Interviewer: The target is the Bacillota UPF0122 protein DCR73_05530: MDELEKKDRYNKLLFIYGNLLTENRLEKIESYFALDLSLSEIAEEDGVSRNAVHLSIKEAIKELEYYESKLHLLERRERIEKLLEDDKSIDEIKETLKKEIEYGI

The starting nanobody, numbered sequentially, is: QVQLVESGGGLVQAGGSLRLSCAASGIILSDAINAWYRQDPGKQRALVARIGRGGRTRYDDSVKGRFTISRDNAKNTVHLQMNSLKPEDTAVYYCNAFVIGRSVRYWGQGTQVTVSS

Predicted structure:
Amino acid sequence: MDELEKKDRYNKLLFIYGNLLTENRLEKIESYFALDLSLSEIAEEDGVSRNAVHLSIKEAIKELEYYESKLHLLERRERIEKLLEDDKSIDEIKETLKKEIEYGI
Amino acid sequence: QVQLVESGGGLVQAGGSLRLSCAASGIILSDAINAWYRQDPGKQRALVARIGRGGRTRYDDSVKGRFTISRDNAKNTVHLQMNSLKPEDTAVYYCNAFVIGRSVRYWGQGTQVTVSS
Repeated sequence: MDELEKKDRYNKLLFIYGNLLTENRLEKIESYFALDLSLSEIAEEDGVSRNAVHLSIKEAIKELEYYESKLHLLERRERIEKLLEDDKSIDEIKETLKKEIEYGI
Repeated sequence: QVQLVESGGGLVQAGGSLRLSCAASGIILSDAINAWYRQDPGKQRALVARIGRGGRTRYDDSVKGRFTISRDNAKNTVHLQMNSLKPEDTAVYYCNAFVIGRSVRYWGQGTQVTVSS
């Protein structure tokens, strides 16, 4: 996964799960991936070392991926988005969405 | 449809105070990063203050200690309290909401702040 694909994925995970992170972790990872601040800029703003910012971001990523590994909400959202891209009837869309709901969401 | 509507701008003498308000409809501001930007003639918009979804605030160095950004989740509003105003604070101020996962920014129309000496 290249750097642009990682950034896109993490911002999508942040949209879904970000409010489950601690305030400190959320602020650092959003600053880095969404606001495009450097590790050094975040470290200066937060009064911590660059390495501490890097570690906090890595732990935030691990936490987000853990939530997705259990809940699969991004995966399901993307399946629904792909369904909407296809040229399907309203009845076909309704039936597919019913199956997604019964599967556990 | 999403709307951000600023209010509270106007003319004030140096040393005075203003409170800018931004009311949102069509989005929940606590799901976004909220900010105030300023624009001087012929320049790009510059960040003045930002409040994250977790409530952490950040400020441009020129306004630290004088301005305070806050969010009222119950009223779905964001505010900028501007104290100890200086003539160099004169600008158009814009409310901004950034929805991260959808890469969408919403802007208000701007409100003029004019600080006379």

Designer: All structures and binding effects here are computed predictions, not measurements.

Interviewer: Does p.Gly52Tyr/p.Arg53Tyr/p.Arg56Tyr/p.Phe98Trp gain or lose affinity compared with the starting design?

Designer: It loses predicted affinity, and no reliable binding position emerges. In the binder's CDR2, Arg53 and Arg56 form salt bridges with target Glu30 and Asp46. Neutral tyrosines cannot replace those charge pairs, and the added rings may crowd the interface.

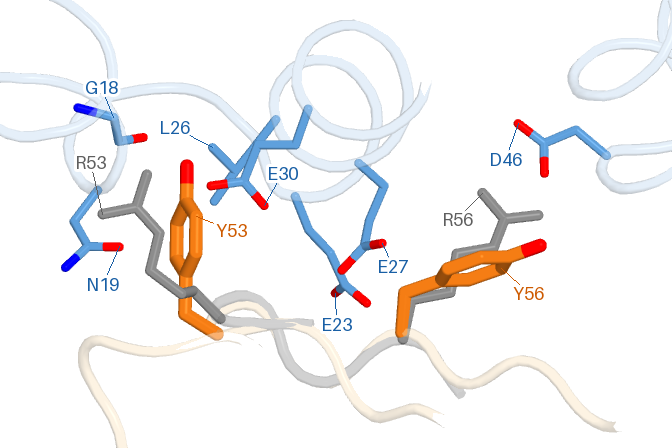
Binder p.Arg53Tyr/p.Arg56Tyr on the earlier pose near target Glu30 and Asp46, with old side chains gray, new ones orange and target residues blue. Each close-up shows one of several predicted models, with close polar atoms joined by dashes; the text goes by what most predictions agree on, which may be fewer bonds.

Interviewer: Is p.Ile33Leu/p.Arg50Lys/p.Gly54Ala/p.Arg56Asn better, worse or the same?

Designer: About the same in the prediction, so the start remains the running best. The binder shifts, and its Asn56 hydrogen-bonds to target Ser31 and the Glu27 backbone in place of the Asp46 bridge. Binder Lys50 pairs with target Asp36, Ala54 rests against Leu26 and Glu27, and Leu33 moves from Leu35 to Ala34. The exchanges seem to cancel.

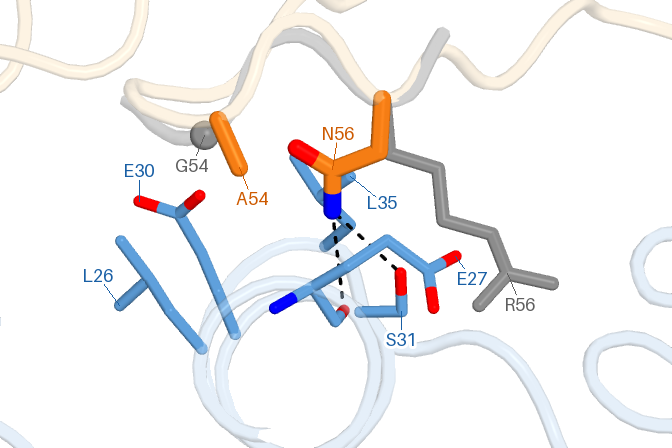
Binder p.Gly54Ala/p.Arg56Asn near target Leu26, Glu27 and Ser31, with the old binder laid onto the new pose.

Interviewer: What is the net effect of p.Phe98Val/p.Arg102Ser?

Designer: A predicted gain, making this the running best. In the binder's CDR3, Phe98 lies against target Ala34 and Leu35, whereas the smaller valine only grazes Ala34. Binder Arg102 sits near target Arg77, and serine removes that pairing of like charges. Less repulsion is a plausible explanation, though either mutation could be responsible.

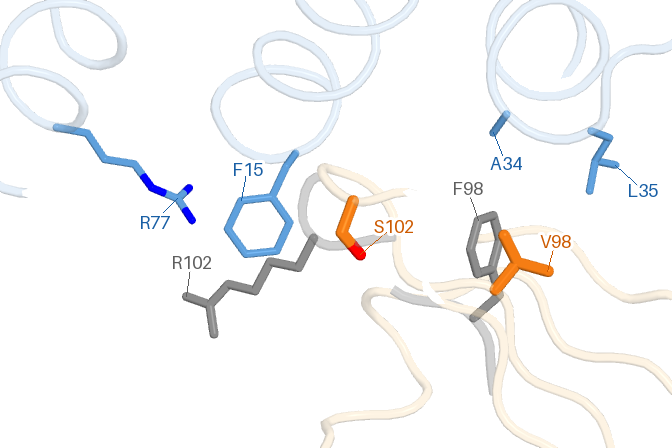
Binder p.Phe98Val/p.Arg102Ser with target Ala34, Leu35 and Arg77.

Interviewer: Is p.Gly52Ile/p.Arg53Lys/p.Gly55Tyr/p.Gly101Pro a better binder than the running best?

Designer: No, it is predicted to be poorer, with no dependable pose. Binder Gly101 makes a backbone hydrogen bond with target Asn11, and proline restricts the backbone and lacks an amide hydrogen. The other glycines gain bulk beside target Glu27, while lysine offers fewer hydrogen bonds than arginine. Any of these could matter.

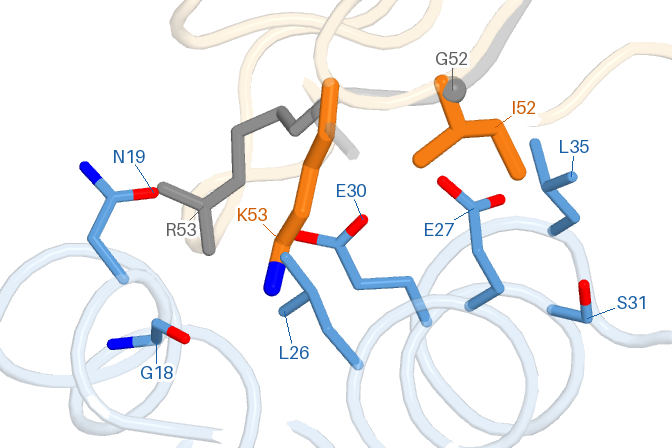
Binder p.Gly52Ile/p.Arg53Lys on the earlier pose near target Glu27 and Glu30.

Interviewer: What happens to binding with p.Gly52His/p.Gly101Ser?

Designer: It likely rises a great deal, and this becomes the running best. Binder Gly52 only brushes target Glu27, but histidine packs against it and hydrogen-bonds to Glu30, a polar ring suiting an acidic patch. Binder Ser101 trades the Asn11 backbone bond for contact with target Phe15. Either may drive the gain, which comes despite binder Arg56 losing its Asp46 bridge.

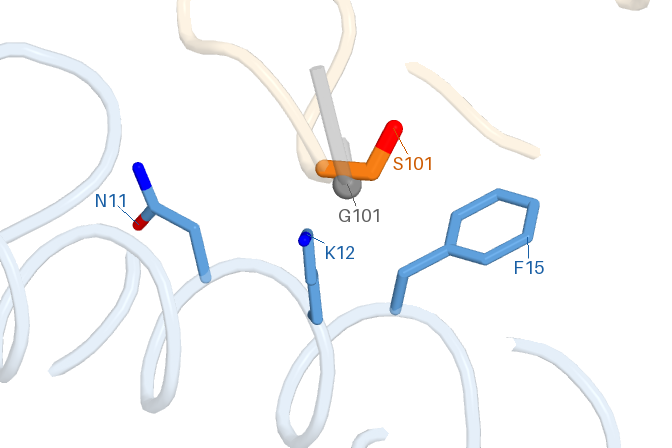
Binder p.Gly101Ser with target Asn11, Lys12 and Phe15.

Interviewer: Does p.Ile33Leu/p.Gly55Asn/p.Ser101Asn/p.Ser102Tyr gain or lose affinity?

Designer: It loses predicted affinity. Binder Leu33 keeps isoleucine's contacts with target Glu30 and Leu35, and neither Asn55 nor Tyr102 finds a lasting partner. Binder position 101 leaves target Phe15 for Lys12, so reduced cover of that aromatic ring may contribute.

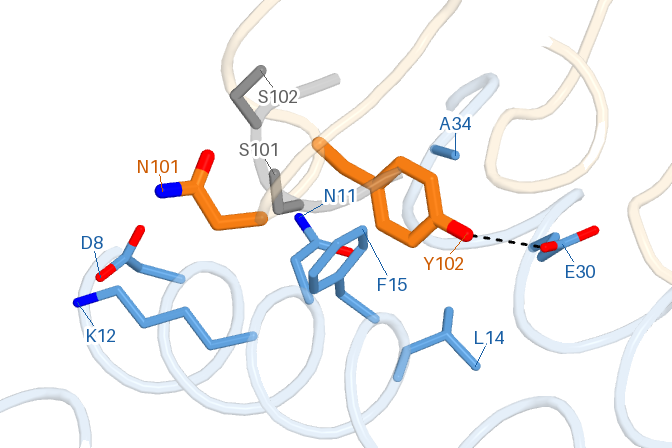
Binder p.Ser101Asn/p.Ser102Tyr with target Lys12 and Phe15.

Interviewer: Is p.Arg53Ile/p.Ile100Leu better, worse or the same?

Designer: Far worse, by prediction. Binder Arg53 hydrogen-bonds to the backbone of target Leu14 and Phe15, touches Leu26 and bridges to Glu30. Isoleucine, with no polar tip, merely rests on Glu30. Binder Leu100 keeps target Leu14 but loses Phe15 and Glu30, so both loops appear to loosen their hold.

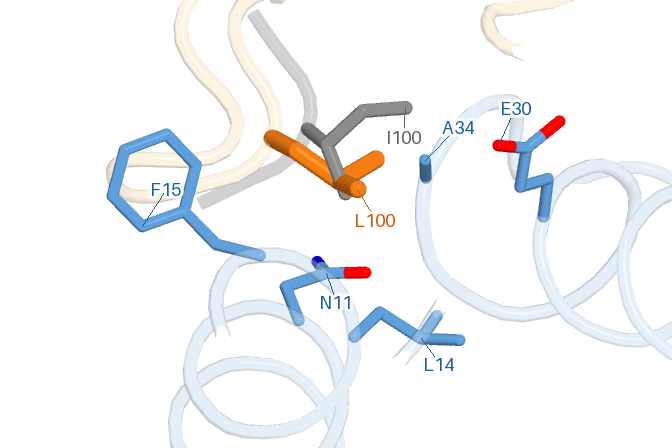
Binder p.Ile100Leu with target Leu14, Phe15 and Glu30.

Interviewer: What is the net effect of p.Gly54Ser/p.Ser103Tyr?

Designer: A large predicted loss. Binder Ser103 hydrogen-bonds to target Asn11 and the Ala34 backbone, and the much longer tyrosine loses both bonds, lying along Lys7, Asp8 and Asn11 instead. Binder Ser54 gains contact with target Glu23, but His52 loses its Glu30 bond. The new packing seems a poor substitute for those polar links.

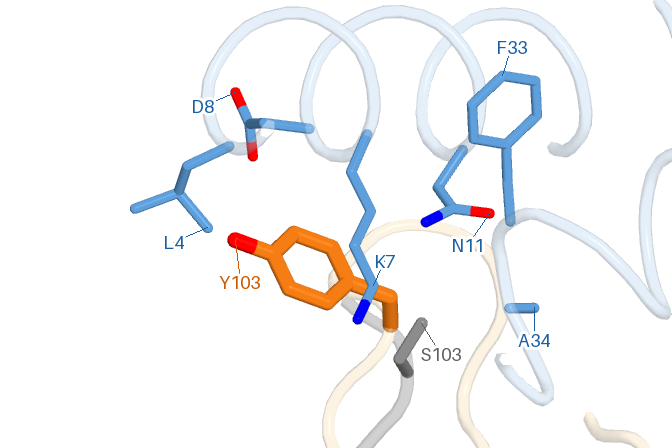
Binder p.Ser103Tyr with target Lys7, Asp8, Asn11 and Ala34.

Interviewer: Is p.Ile33Val/p.Arg53Ile a better binder than the running best?

Designer: No, it is predicted to be much poorer. In CDR1, the shorter Val33 keeps target Leu35 but no longer reaches Glu30. Binder Ile53 again gives up arginine's salt bridge and backbone bonds. That mutation is shared by two large losses, suggesting that this running best depends on its Arg53.

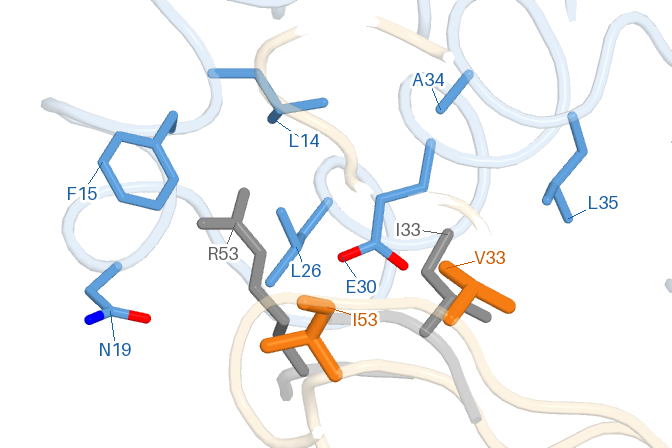
Binder p.Ile33Val/p.Arg53Ile with target Leu14, Phe15, Glu30 and Leu35.

Interviewer: What happens to binding with p.Ile33Val/p.His52Gly/p.Arg53Ile/p.Ile100Leu?

Designer: It likely goes up, and this is the new running best. Binder position 52 surrenders its Glu30 hydrogen bond, but Ile53 now packs against target Leu26 and bonds to Glu30 through its backbone. Binder Val33 touches target Glu30, Ala34 and Leu35, while Leu100 covers Asn11, Leu14 and Phe15 and makes a backbone bond with Lys12.

Three of these mutations appear in losing variants that retain His52. Removing the ring may let their nonpolar side chains settle against the target's helices, although no variant tests that alone.

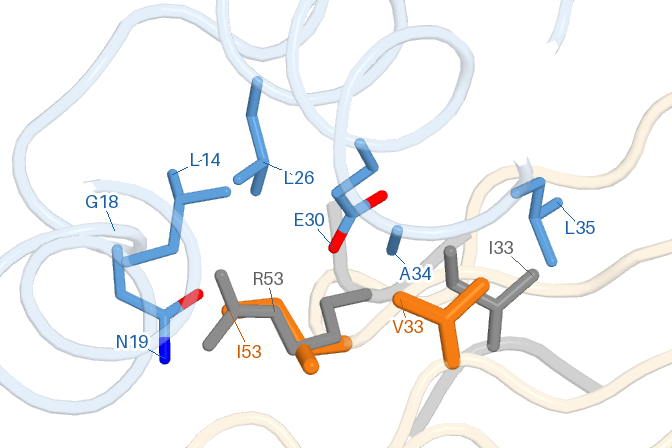
Binder p.Ile33Val/p.Arg53Ile with target Leu26, Glu30, Ala34 and Leu35.

Interviewer: Does p.Asp31Met/p.Arg50Phe/p.Val98Lys/p.Leu100Ser gain or lose affinity?

Designer: It loses a lot of predicted affinity, and the binder shifts. Its Phe50 cannot keep arginine's bridges to target Glu27 and Glu45 or the bond to Ser31. Binder Ser100 loses Asn11 and Leu14, and Met31 only skims Phe15. New hydrogen bonds, from Lys98 to the target's Phe33 backbone and Ser100 to Arg77, apparently fail to compensate.

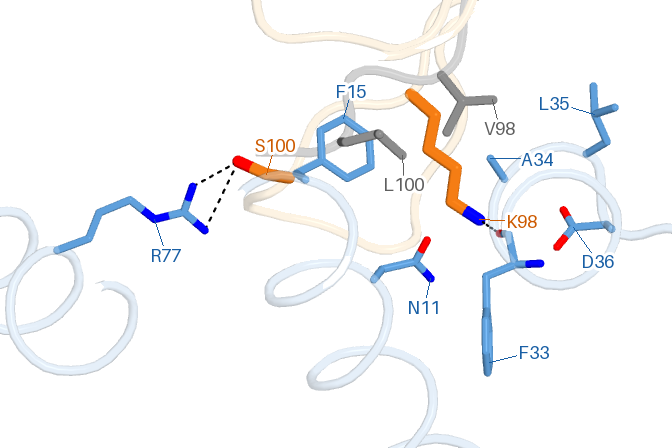
Binder p.Val98Lys/p.Leu100Ser with target Phe15, Phe33 and Arg77.

Interviewer: Is p.Ala32Gly/p.Ile53Arg/p.Arg56Gly/p.Ser102Arg better, worse or the same?

Designer: About the same in the prediction, so the running best stands. Binder Arg53 regains its bonds to the target's Leu14 and Phe15 backbone, while Gly56 gives up packing on Glu27. Binder Gly32 has no steady partner, and Arg102 only grazes the target. Position 53 seems able to work through either polar bonds or nonpolar packing.

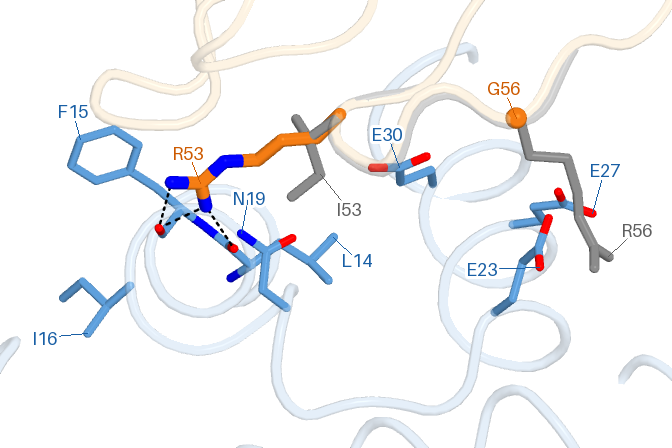
Binder p.Ile53Arg/p.Arg56Gly with target Leu14, Phe15, Glu27 and Glu30.

Interviewer: What is the net effect of p.Gly52Phe/p.Arg58Lys/p.Tyr59Gln/p.Ser102Trp?

Designer: A predicted loss. Binder Arg58 bridges target Glu27 and Asp46 and bonds to the Glu45 backbone, whereas lysine keeps only Asp46. Binder Phe52 puts a nonpolar ring against target Glu27 and Glu30, and Arg50 loses its links to Glu27 and Ser31. Binder Gln59 makes no steady contact, and Trp102 reaches target Glu81. The thinner polar network probably outweighs the added packing.

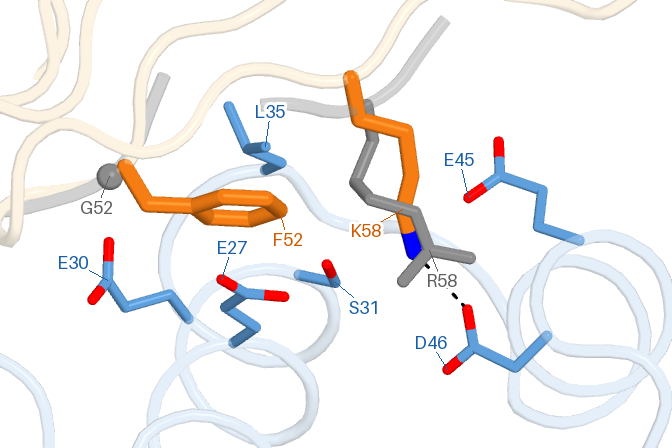
Binder p.Gly52Phe/p.Arg58Lys with target Glu27, Glu30, Glu45 and Asp46.

Interviewer: Is p.Asp31Tyr/p.Ser101Ala/p.Ser102Ala/p.Ser103Tyr a better binder than the running best?

Designer: No, it is predicted to be far poorer, with no trustworthy pose. The mutations alter binder Asp31 and Ser101, both against target Phe15, and replace Ser103, which hydrogen-bonds to target Asn11. Tyr103 again accompanies a large loss, hinting that this spot needs something small and polar.

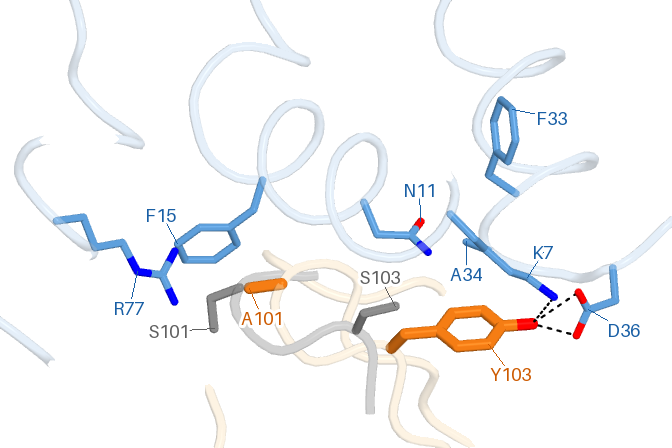
Binder p.Ser101Ala/p.Ser103Tyr with target Asn11 and Phe15.

Interviewer: What happens to binding with p.Ile53Val/p.Arg56Thr/p.Tyr59Arg/p.Leu100His?

Designer: It likely falls sharply, and the binder cannot be placed with confidence. Its positions 53 and 56 get shorter where they touch target Leu26 and Glu27, and Arg59 replaces a marginal Glu45 contact. Binder His100 brings a polar ring where leucine covers target Leu14 and Phe15. That mismatch is one possible cause.

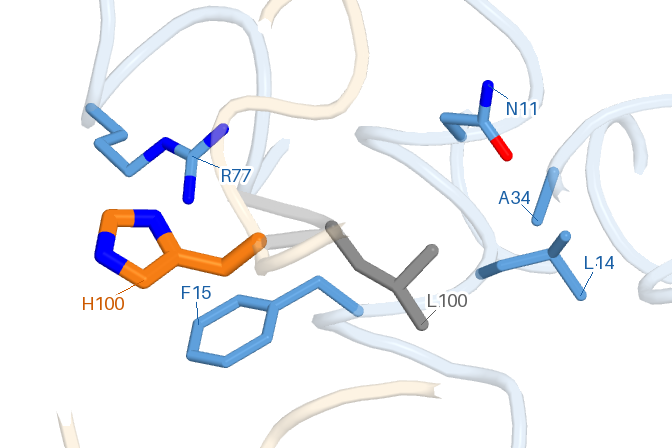
Binder p.Leu100His with target Asn11, Leu14 and Phe15.

Interviewer: Does p.Gly52Phe/p.Arg58Thr gain or lose affinity?

Designer: It loses heavily in the prediction, with no convincing pose. Threonine at binder position 58 is too short and uncharged to reproduce arginine's bridges to target Glu27 and Asp46. The earlier Phe52 variant, with Lys58, loses less, which suggests the charge matters, although that variant has other mutations too.

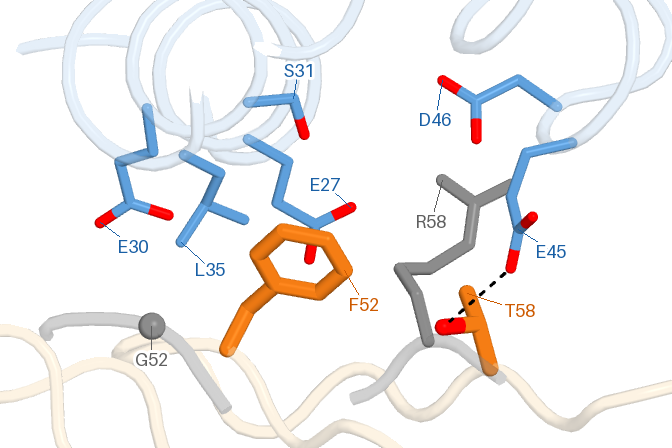
Binder p.Gly52Phe/p.Arg58Thr with target Glu27, Glu30 and Asp46.

Interviewer: Is p.Val33Leu/p.Arg50Lys/p.Leu100Phe/p.Ser101Arg better, worse or the same?

Designer: Far worse, by prediction. Binder Leu33 and Lys50 each retain only target Leu35, so position 50 loses its salt bridges despite staying positive. Binder Phe100 keeps target Leu14 and Phe15 but loses Asn11 and the Lys12 backbone bond, and Arg101 scarcely reaches Phe15. Similar chemistry in a different shape seems insufficient here.

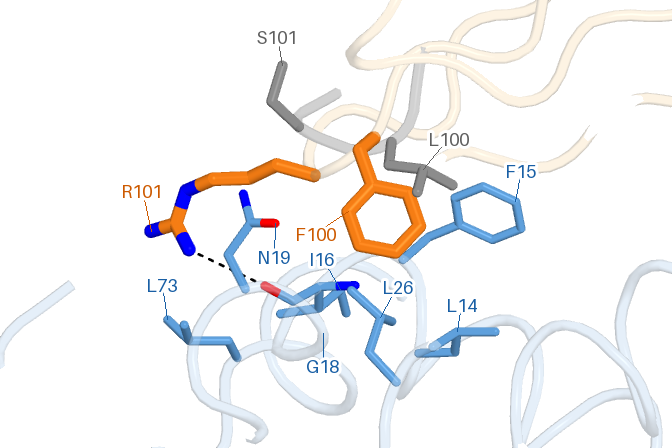
Binder p.Leu100Phe/p.Ser101Arg near target Leu14 and Phe15, with the old binder laid onto the new pose.

Interviewer: Which design is best overall?

Designer: The one carrying p.Ile33Val/p.Arg53Ile/p.Phe98Val/p.Ile100Leu/p.Gly101Ser/p.Arg102Ser, with position 52 back to glycine. It has a confidently modelled interface and is predicted to bind far better than the start.

Its sequence is: QVQLVESGGGLVQAGGSLRLSCAASGIILSDAVNAWYRQDPGKQRALVARIGIGGRTRYDDSVKGRFTISRDNAKNTVHLQMNSLKPEDTAVYYCNAVVLSSSVRYWGQGTQVTVSS

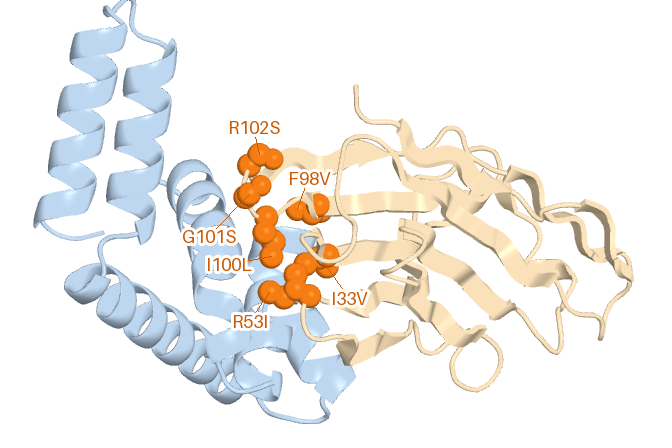
The final complex, with the target pale blue, the binder pale orange and side chains that differ from the start as orange spheres.

Interviewer: What does this target want from a binder?

Designer: The predictions favor positive charge facing the target's acidic Glu27, Glu45 and Asp46, supplied by binder Arg50 and Arg58. Arg56 looks more replaceable. Binder Arg105 adds a bridge to the target's loop residue Asp36.

They also favor moderately sized aliphatic side chains on the target's nonpolar helical patches: binder Leu100 on Leu14 and Phe15, Val33 and Val98 around Ala34, and Ile53 on Leu26. Small serines suit binder positions 101 and 103, against target Phe15 and Asn11.

Binder positions 52 and 53 are best chosen together, since histidine fares well with Arg53, while Ile53 fares well only with glycine. Judging from variants with several mutations each, the things to avoid are bulky nonpolar groups at binder position 52, tyrosine at 103, polar or aromatic replacements at 100, and losing the charge at 50 or 58.